The target, an HPt domain-containing protein from Flavobacteriales: MDRHYDLTYLNQVFHGNESMVQEIVKLFLSQGPQFGQDMNACVRQSRWSDLHPLAHKLKSSVNMLGMAGLVPLVLDIERISKFEEEPSRLPELVSSLTADMEVACKALSQDLSEAMAGRTLPSNGLRRA

The starting design, an 80-residue minibinder: SNLMKEALGIVRRMSNEKRKEFISAFIIWANHELGLEVTEEEVEEEEVTEEMLLDALRKIEEKEGPEDKMFWIDIMRRVA

Structure prediction before any mutation:
């Protein structure tokens, strides 16, 4: 329940460029509330064809930020919204994703604030099993 | 396209050092994500060009979609 992200991939690819990694994290965090609102609107209106690209884009962000706990939810939402296989599952899946993402984003946001005050952004927020 | 012209304008407004560091890191990331045929050594040993940036953005849109291209253009706006 503690940290639900892992920045090892970003830190490796960007050669420890903390400013770049911080901007990527900040942009993702600023988009999160709108993602949640858009996905919930799609669910309320049964707009599965609009939900699918949202899940697809979120998948790339979740993988980039190492949010492994969100991956199964995003993959199920992407698949179900694309093929409409049991779409009655989508409201609960989106609700669970939104809740878990809010927790992960809050943890990441707090750590980002510490990094901007002069500490290194943690590479692995999932060391606590 | 207008988005590509905007991306160039943003990058050109960066300081020379920030522009080289951002474009190099971005191209390296694009290589890892998309499997581009450019090695990290080539990026470090050659001056990274604006054409390499545009090619990477085009490839991102082709393979990942327009939302991923917009994400990276938004990053450019933030780091400028």
């Amino acid at each position: 329940m503690d940290r639900h992200y892992d920045l090892t991939y970003l830190n490796q690819v960007f050669h420890g460029n903390e400013s770049m990694v911080q901007e990527i994290v900040k942009l993702f965090l600023s988009q999160g509330p709108q993602f949640g609102q858009d996905m919930n609107a799609c669910v309320r209106q049964s707009r599965w064809s609009d939900l699918h690209p949202l899940a697809h884009k979120l998948k790339s962000s979740v993988n980039m930020l190492g949010m492994a706990g969100l991956v199964p939810l995003v993959l199920d939402i992407e698949r179900i919204s694309k093929f409409e296989e049991e779409p009655s599952r989508l409201p609960e899946l989106v609700s669970s994703l939104t809740a878990d993402m809010e927790v992960a984003c809050k943890a990441l946001s707090q750590d980002l604030s510490e990094a901007m005050a002069g500490r290194t952004l943690p590479s692995n927020g999932l060391r606590r099993a | 396209s207008n988005l590509m012209k905007e991306a160039l304008g943003i990058v050109r407004r960066m300081s020379n050092e920030k522009r080289k560091e951002f474009i190099s890191a971005f191209i390296i990331w694009a290589n890892h994500e998309l499997g581009l045929e450019v090695t990290e050594e080539e990026v470090e040993e050659e001056e990274v060009t604006e054409e390499m940036l545009l090619d990477a953005l085009r490839k991102i849109e082709e393979k990942e979609g327009p939302e991923d291209k917009m994400f990276w253009i938004d990053i450019m706006r933030r780091v400028a």

The site was largely helical, with a hydrophobic patch of target Phe14, Met20, Ile24, Leu27 and Met64 bordered by Tyr9, Glu23 and Lys57. Binder helix 2 lay along the Tyr9 and Phe14 side, while helix 4 covered Ile24 and Leu27. All structures and outcomes here were computed, not measured.

The predicted outcome for I28R, compared with the starting design, was a gain. Binder Ile28, on helix 2, had made no lasting contact. Arginine packed against target Val13 and hydrogen-bonded to His15, so its reach and polar tip probably recruited the neighbouring loop. This variant became the running best.

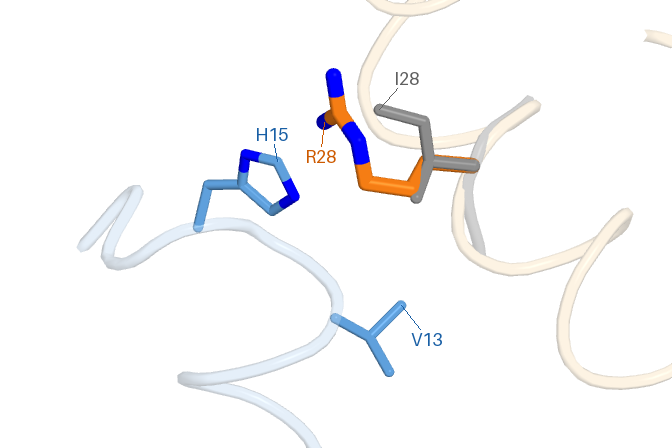
I28R beside target Val13 and His15, with the old side chain gray, the new one orange and target residues blue. Here and below, any dashes link polar atoms that lie close in one sampled model; the text goes by what most predictions agree on, which may be fewer bonds.

F22L with R78K seemed, in the model, to diminish affinity sharply. Binder Phe22 had rested on target Met20, and Arg78, on helix 4, had lain against Leu27 and formed a salt bridge with Glu23. Although lysine preserved the charge, the variant could not be placed reliably, and neither change could be singled out.

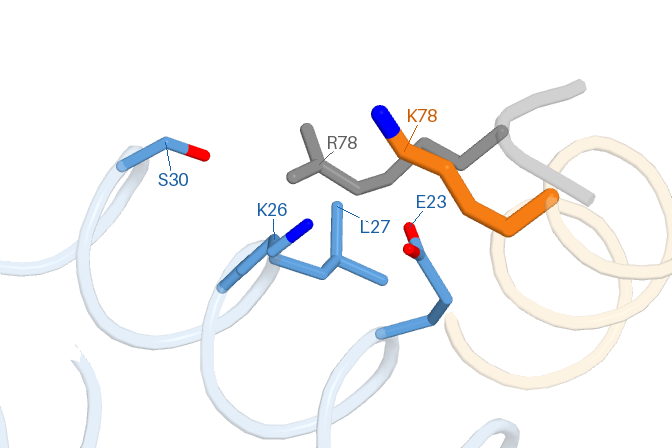
R78K with target Glu23, Lys26, Leu27 and Ser30.

Introducing I75L and R78V greatly decreased predicted affinity. Binder Ile75 had fitted against target Glu23, Ile24 and Leu27. Leucine moved the side-chain branch and valine removed the charge facing Glu23, but no trustworthy pose emerged to show which mattered.

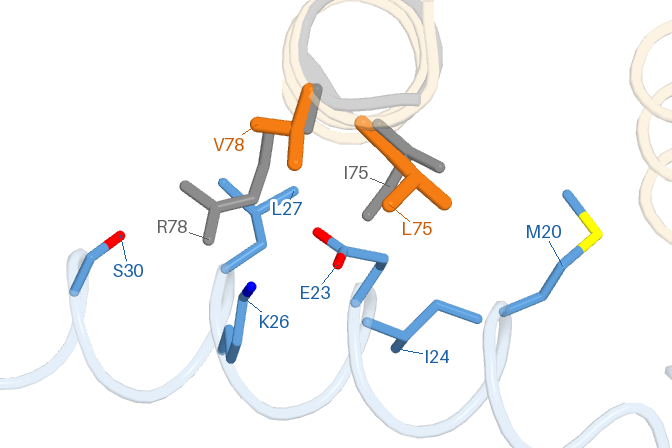
I75L and R78V with target Glu23, Ile24 and Leu27.

The model suggested that A25W with E33Y left affinity far lower. Tryptophan still touched target Phe14, as alanine had, while binder position 33 traded its hydrogen bond to Tyr9 for packing on Asn63. Binder Arg28 lost Val13 and His15, perhaps because the added bulk displaced helix 2.

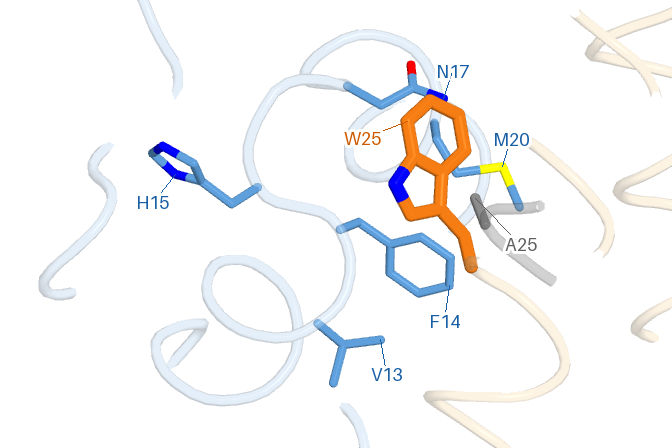
A25W with target Val13, Phe14 and His15.

For W29V with D74Y, the computed outcome against the running best was a heavy loss. Binder Trp29 had spanned target Tyr9, Val13 and Phe14, and Asp74 had touched Leu27. Valine could hardly cover as much surface as an indole, though the unresolved pose and second change left that explanation tentative.

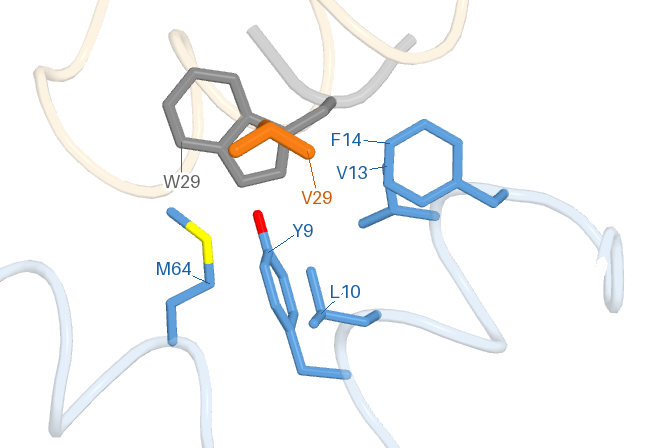
W29V with target Tyr9, Val13 and Phe14.

E33M, D68W and W72F together seemed to leave predicted affinity intact. Binder Met33 only grazed target Tyr9, and Phe72 gave up the tryptophan's contacts with Phe14, Ile24 and Met64. Trp68 replaced the aspartate's hydrogen bond to Ser60 with packing across Ser60, Ser61 and Met64, possibly compensating. The running best stood.

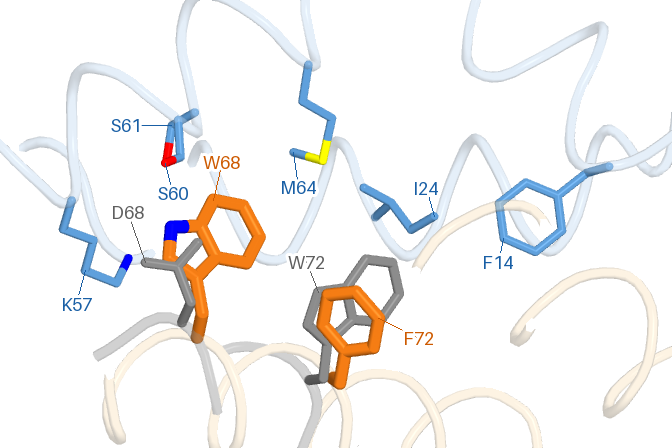
D68W and W72F with target Phe14, Ile24, Ser60, Ser61 and Met64.

Introducing A25L, I75Y and R78K decreased modelled affinity steeply. Binder Ala25 and Ile75 had sat against target Phe14 and Ile24 respectively, so larger replacements may have crowded the interface just as the Glu23 salt bridge was altered. No dependable pose was available to confirm this.

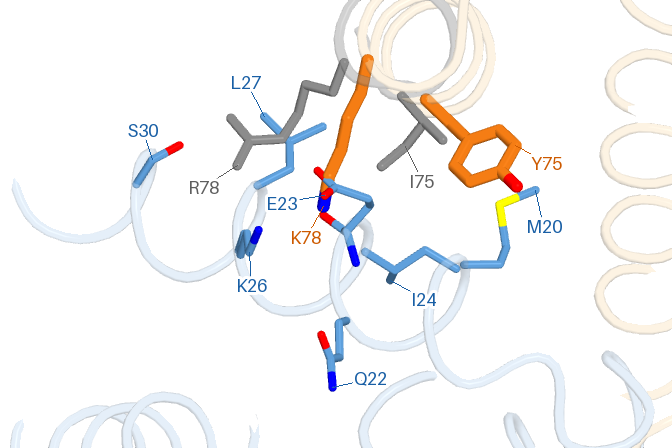
I75Y and R78K, laid onto the earlier design's pose, with target Glu23, Ile24 and Leu27.

The model put affinity much lower after F71S with D74L. Binder Phe71 had covered target Ile24, Leu27 and Met64, a greasy surface poorly suited to serine, while leucine removed the carboxylate beside Leu27. The binding arrangement became uncertain, and either change could have contributed.

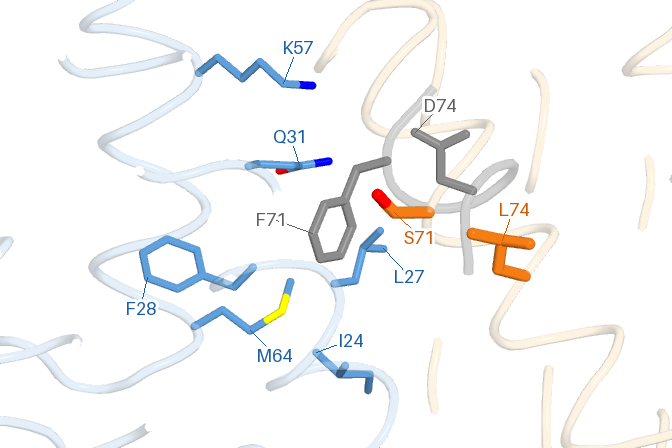
F71S and D74L with target Ile24, Leu27 and Met64.

Against the running best, F26W with E33I was a large predicted loss. Binder Phe26 had only brushed target Phe14 and Met20, and isoleucine could not reproduce Glu33's hydrogen bond to Tyr9. Yet that bond had been dispensable in the Met33 variant, and with no credible pose the contacts did not explain the result.

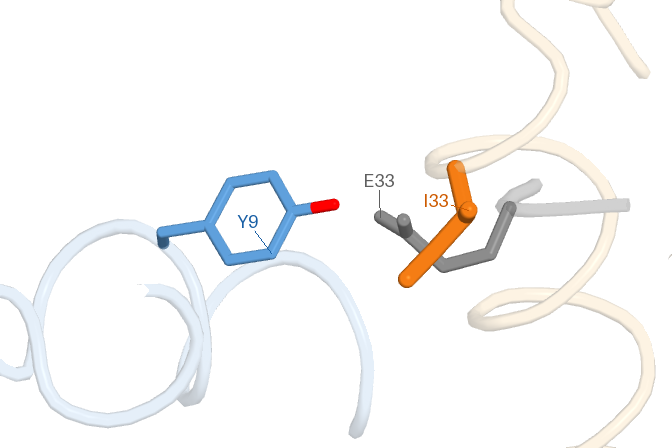
E33I with target Tyr9.

E21Q with F71L seemed to enhance computed affinity. Binder Gln21 kept the glutamate's hydrogen bond to target Asn17, while Leu71 left the hydrophobic patch for Ser60. The pose shifted: binder Lys18 reached Met20 and Ala25 reached Val13, although Trp72 lost Phe14 and Ile24, and Glu33 its bond to Tyr9. The reseating may have mattered more than any single contact. Both changes were carried forward.

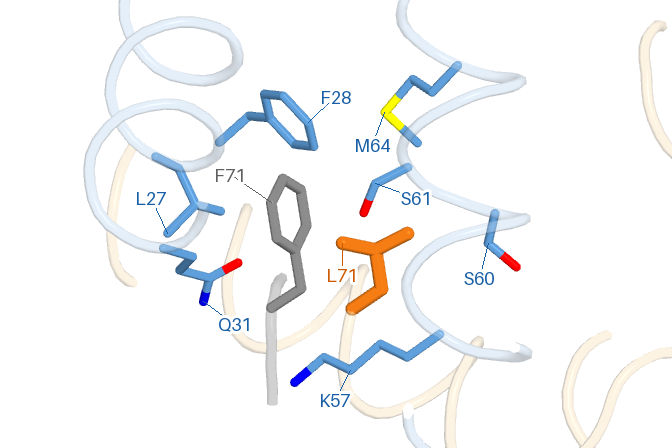
F71L with target Leu27, Lys57, Ser60 and Met64.

Introducing S24A, E33Q and M70E increased predicted affinity. Before and after, binder position 24 had no regular partner, and positions 33 and 70 scarcely met target Tyr9 and Lys57. The benefit may have been indirect, since binder Trp72 regained Phe14 and Asp74 hydrogen-bonded to Gln31, though Trp29 lost some packing. All three joined the running best.

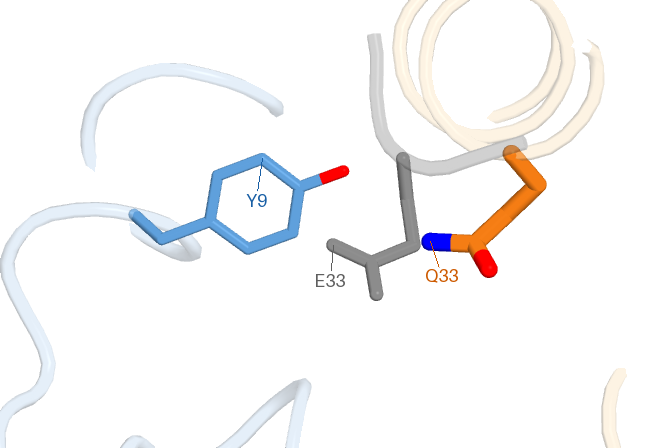
E33Q with target Tyr9, the old binder laid onto the new pose.

The model suggested that L71A with R78H left affinity far below its previous level. Binder Leu71 had by now been leaning on target Lys57, a contact alanine did not keep. His78 hydrogen-bonded to Glu23 but lost the salt bridge and the packing on Lys26. The Trp72 and Asp74 contacts just gained also disappeared, suggesting a wider disturbance.

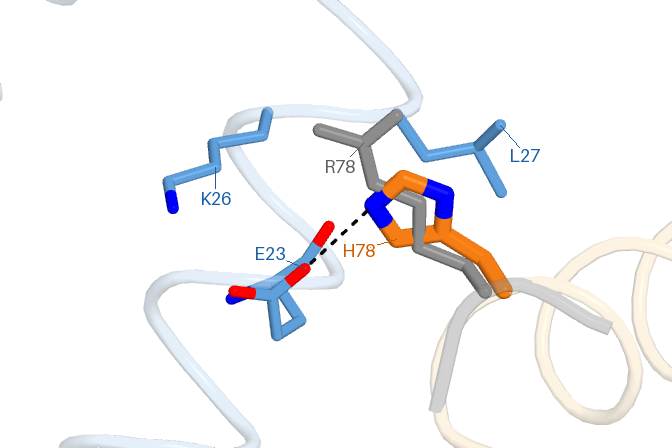
R78H with target Glu23, Lys26 and Leu27.

The predicted outcome for D74E, relative to the running best, was a wash. Glutamate lost the aspartate's packing on target Leu27 but retained its hydrogen bond to Gln31 and salt bridge with Lys57. A carboxylate of either length apparently served, and the binder kept Asp74.

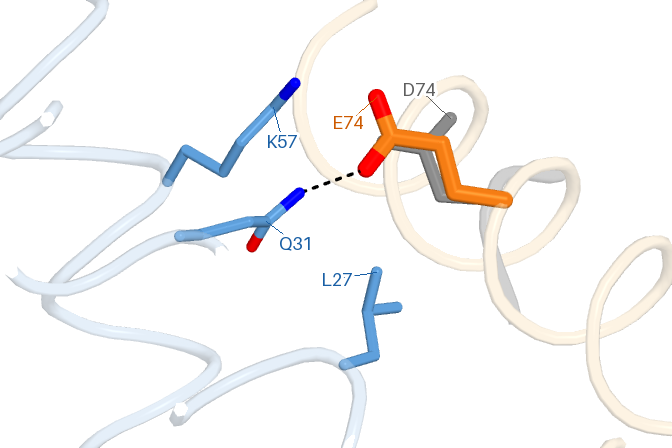
D74E with target Leu27, Gln31 and Lys57.

A25Y seemed to diminish modelled affinity severely. Tyrosine added target Tyr9 and Leu10 to the alanine's contacts with Val13 and Phe14, but binder Gln21 lost its bond to Asn17 and Arg28 its hold on Val13. The ring probably wedged helix 2 away, consistent with the earlier variants carrying tryptophan or leucine here.

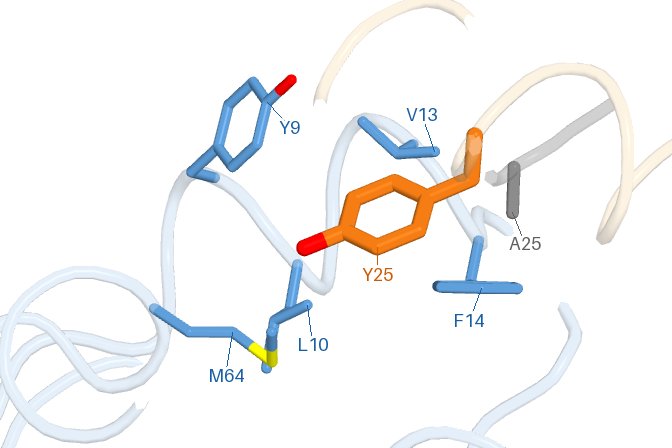
A25Y with target Tyr9, Leu10, Val13 and Phe14.

Introducing I75F and R78Y cut predicted affinity substantially. Binder Phe75 added target Leu27 to the isoleucine's contacts with Ile24 and Met64. Tyr78 packed where arginine had, but offered Glu23 no charge, and binder Asp74 lost its bond to Gln31. Extra packing apparently could not make up for those polar interactions.

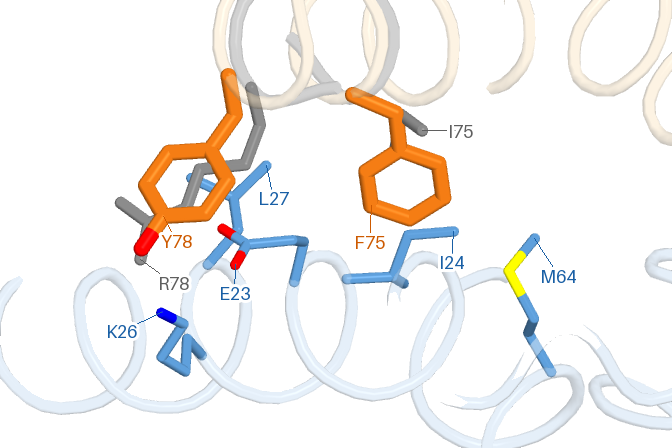
I75F and R78Y with target Glu23, Ile24, Leu27 and Met64.

The model suggested that F22M with K69L left affinity higher than before. Binder Met22 settled on target Phe14 where the phenylalanine had touched Met20, and binder Gln21 picked up Met20. Position 69 had no persistent contact as either residue. Methionine's flexibility may have improved the fit, but its effect was not isolated. Both changes were kept.

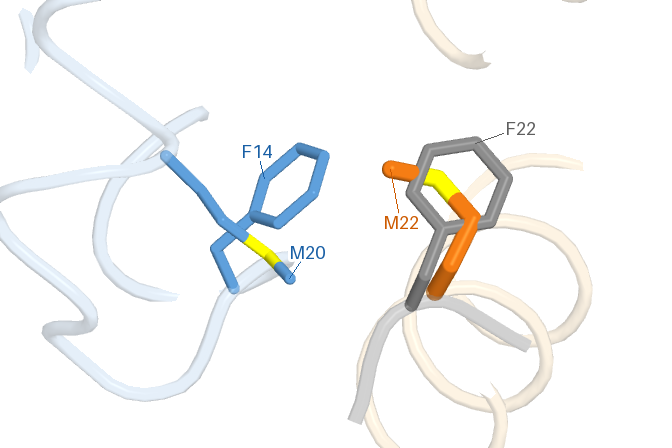
F22M with target Phe14 and Met20.

The overall best design combined E21Q, F22M, S24A, I28R, E33Q, K69L, M70E and F71L. It had a confidently modelled interface and was predicted to bind far better than the start: SNLMKEALGIVRRMSNEKRKQMIAAFIRWANHQLGLEVTEEEVEEEEVTEEMLLDALRKIEEKEGPEDLELWIDIMRRVA

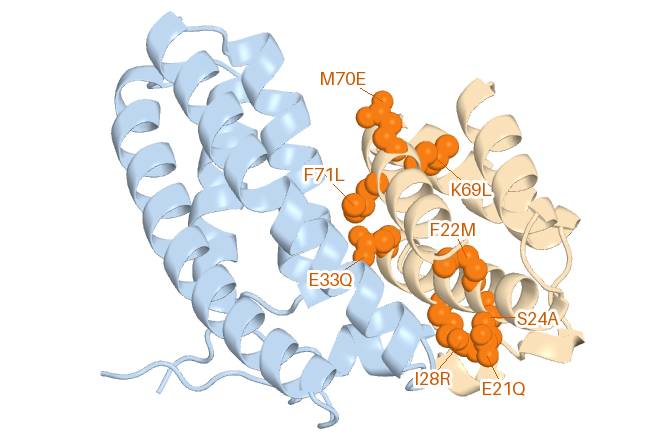
The final complex, target pale blue and binder pale orange, with side chains that differ from the start as orange spheres.

On binder helix 2, the predictions favored a small residue at 25 against target Val13 and Phe14, and arginine at 28 reaching His15 and the Val13 backbone. These were the clearest lessons, since each was tested alone. Around them, Gln21 bonded to Asn17, Met22 met Phe14 and Trp29 covered Tyr9 and Met64.

On helix 4, the favored arrangement put binder Trp72 and Ile75 on the hydrophobic patch, Leu71 against target Lys57 and Ser60, and a carboxylate at 74 facing Gln31 and Lys57. Binder Arg78 paired with Glu23, despite the like charge of nearby Lys26. Every variant replacing Ile75 or Arg78 fared far worse, though always with another change present. The predictions argued against bulk at 25 and, less firmly, against very small residues at 29 or 71 and hydrophobic ones at 74. Added packing was a poor trade when it cost the polar contacts around the rim.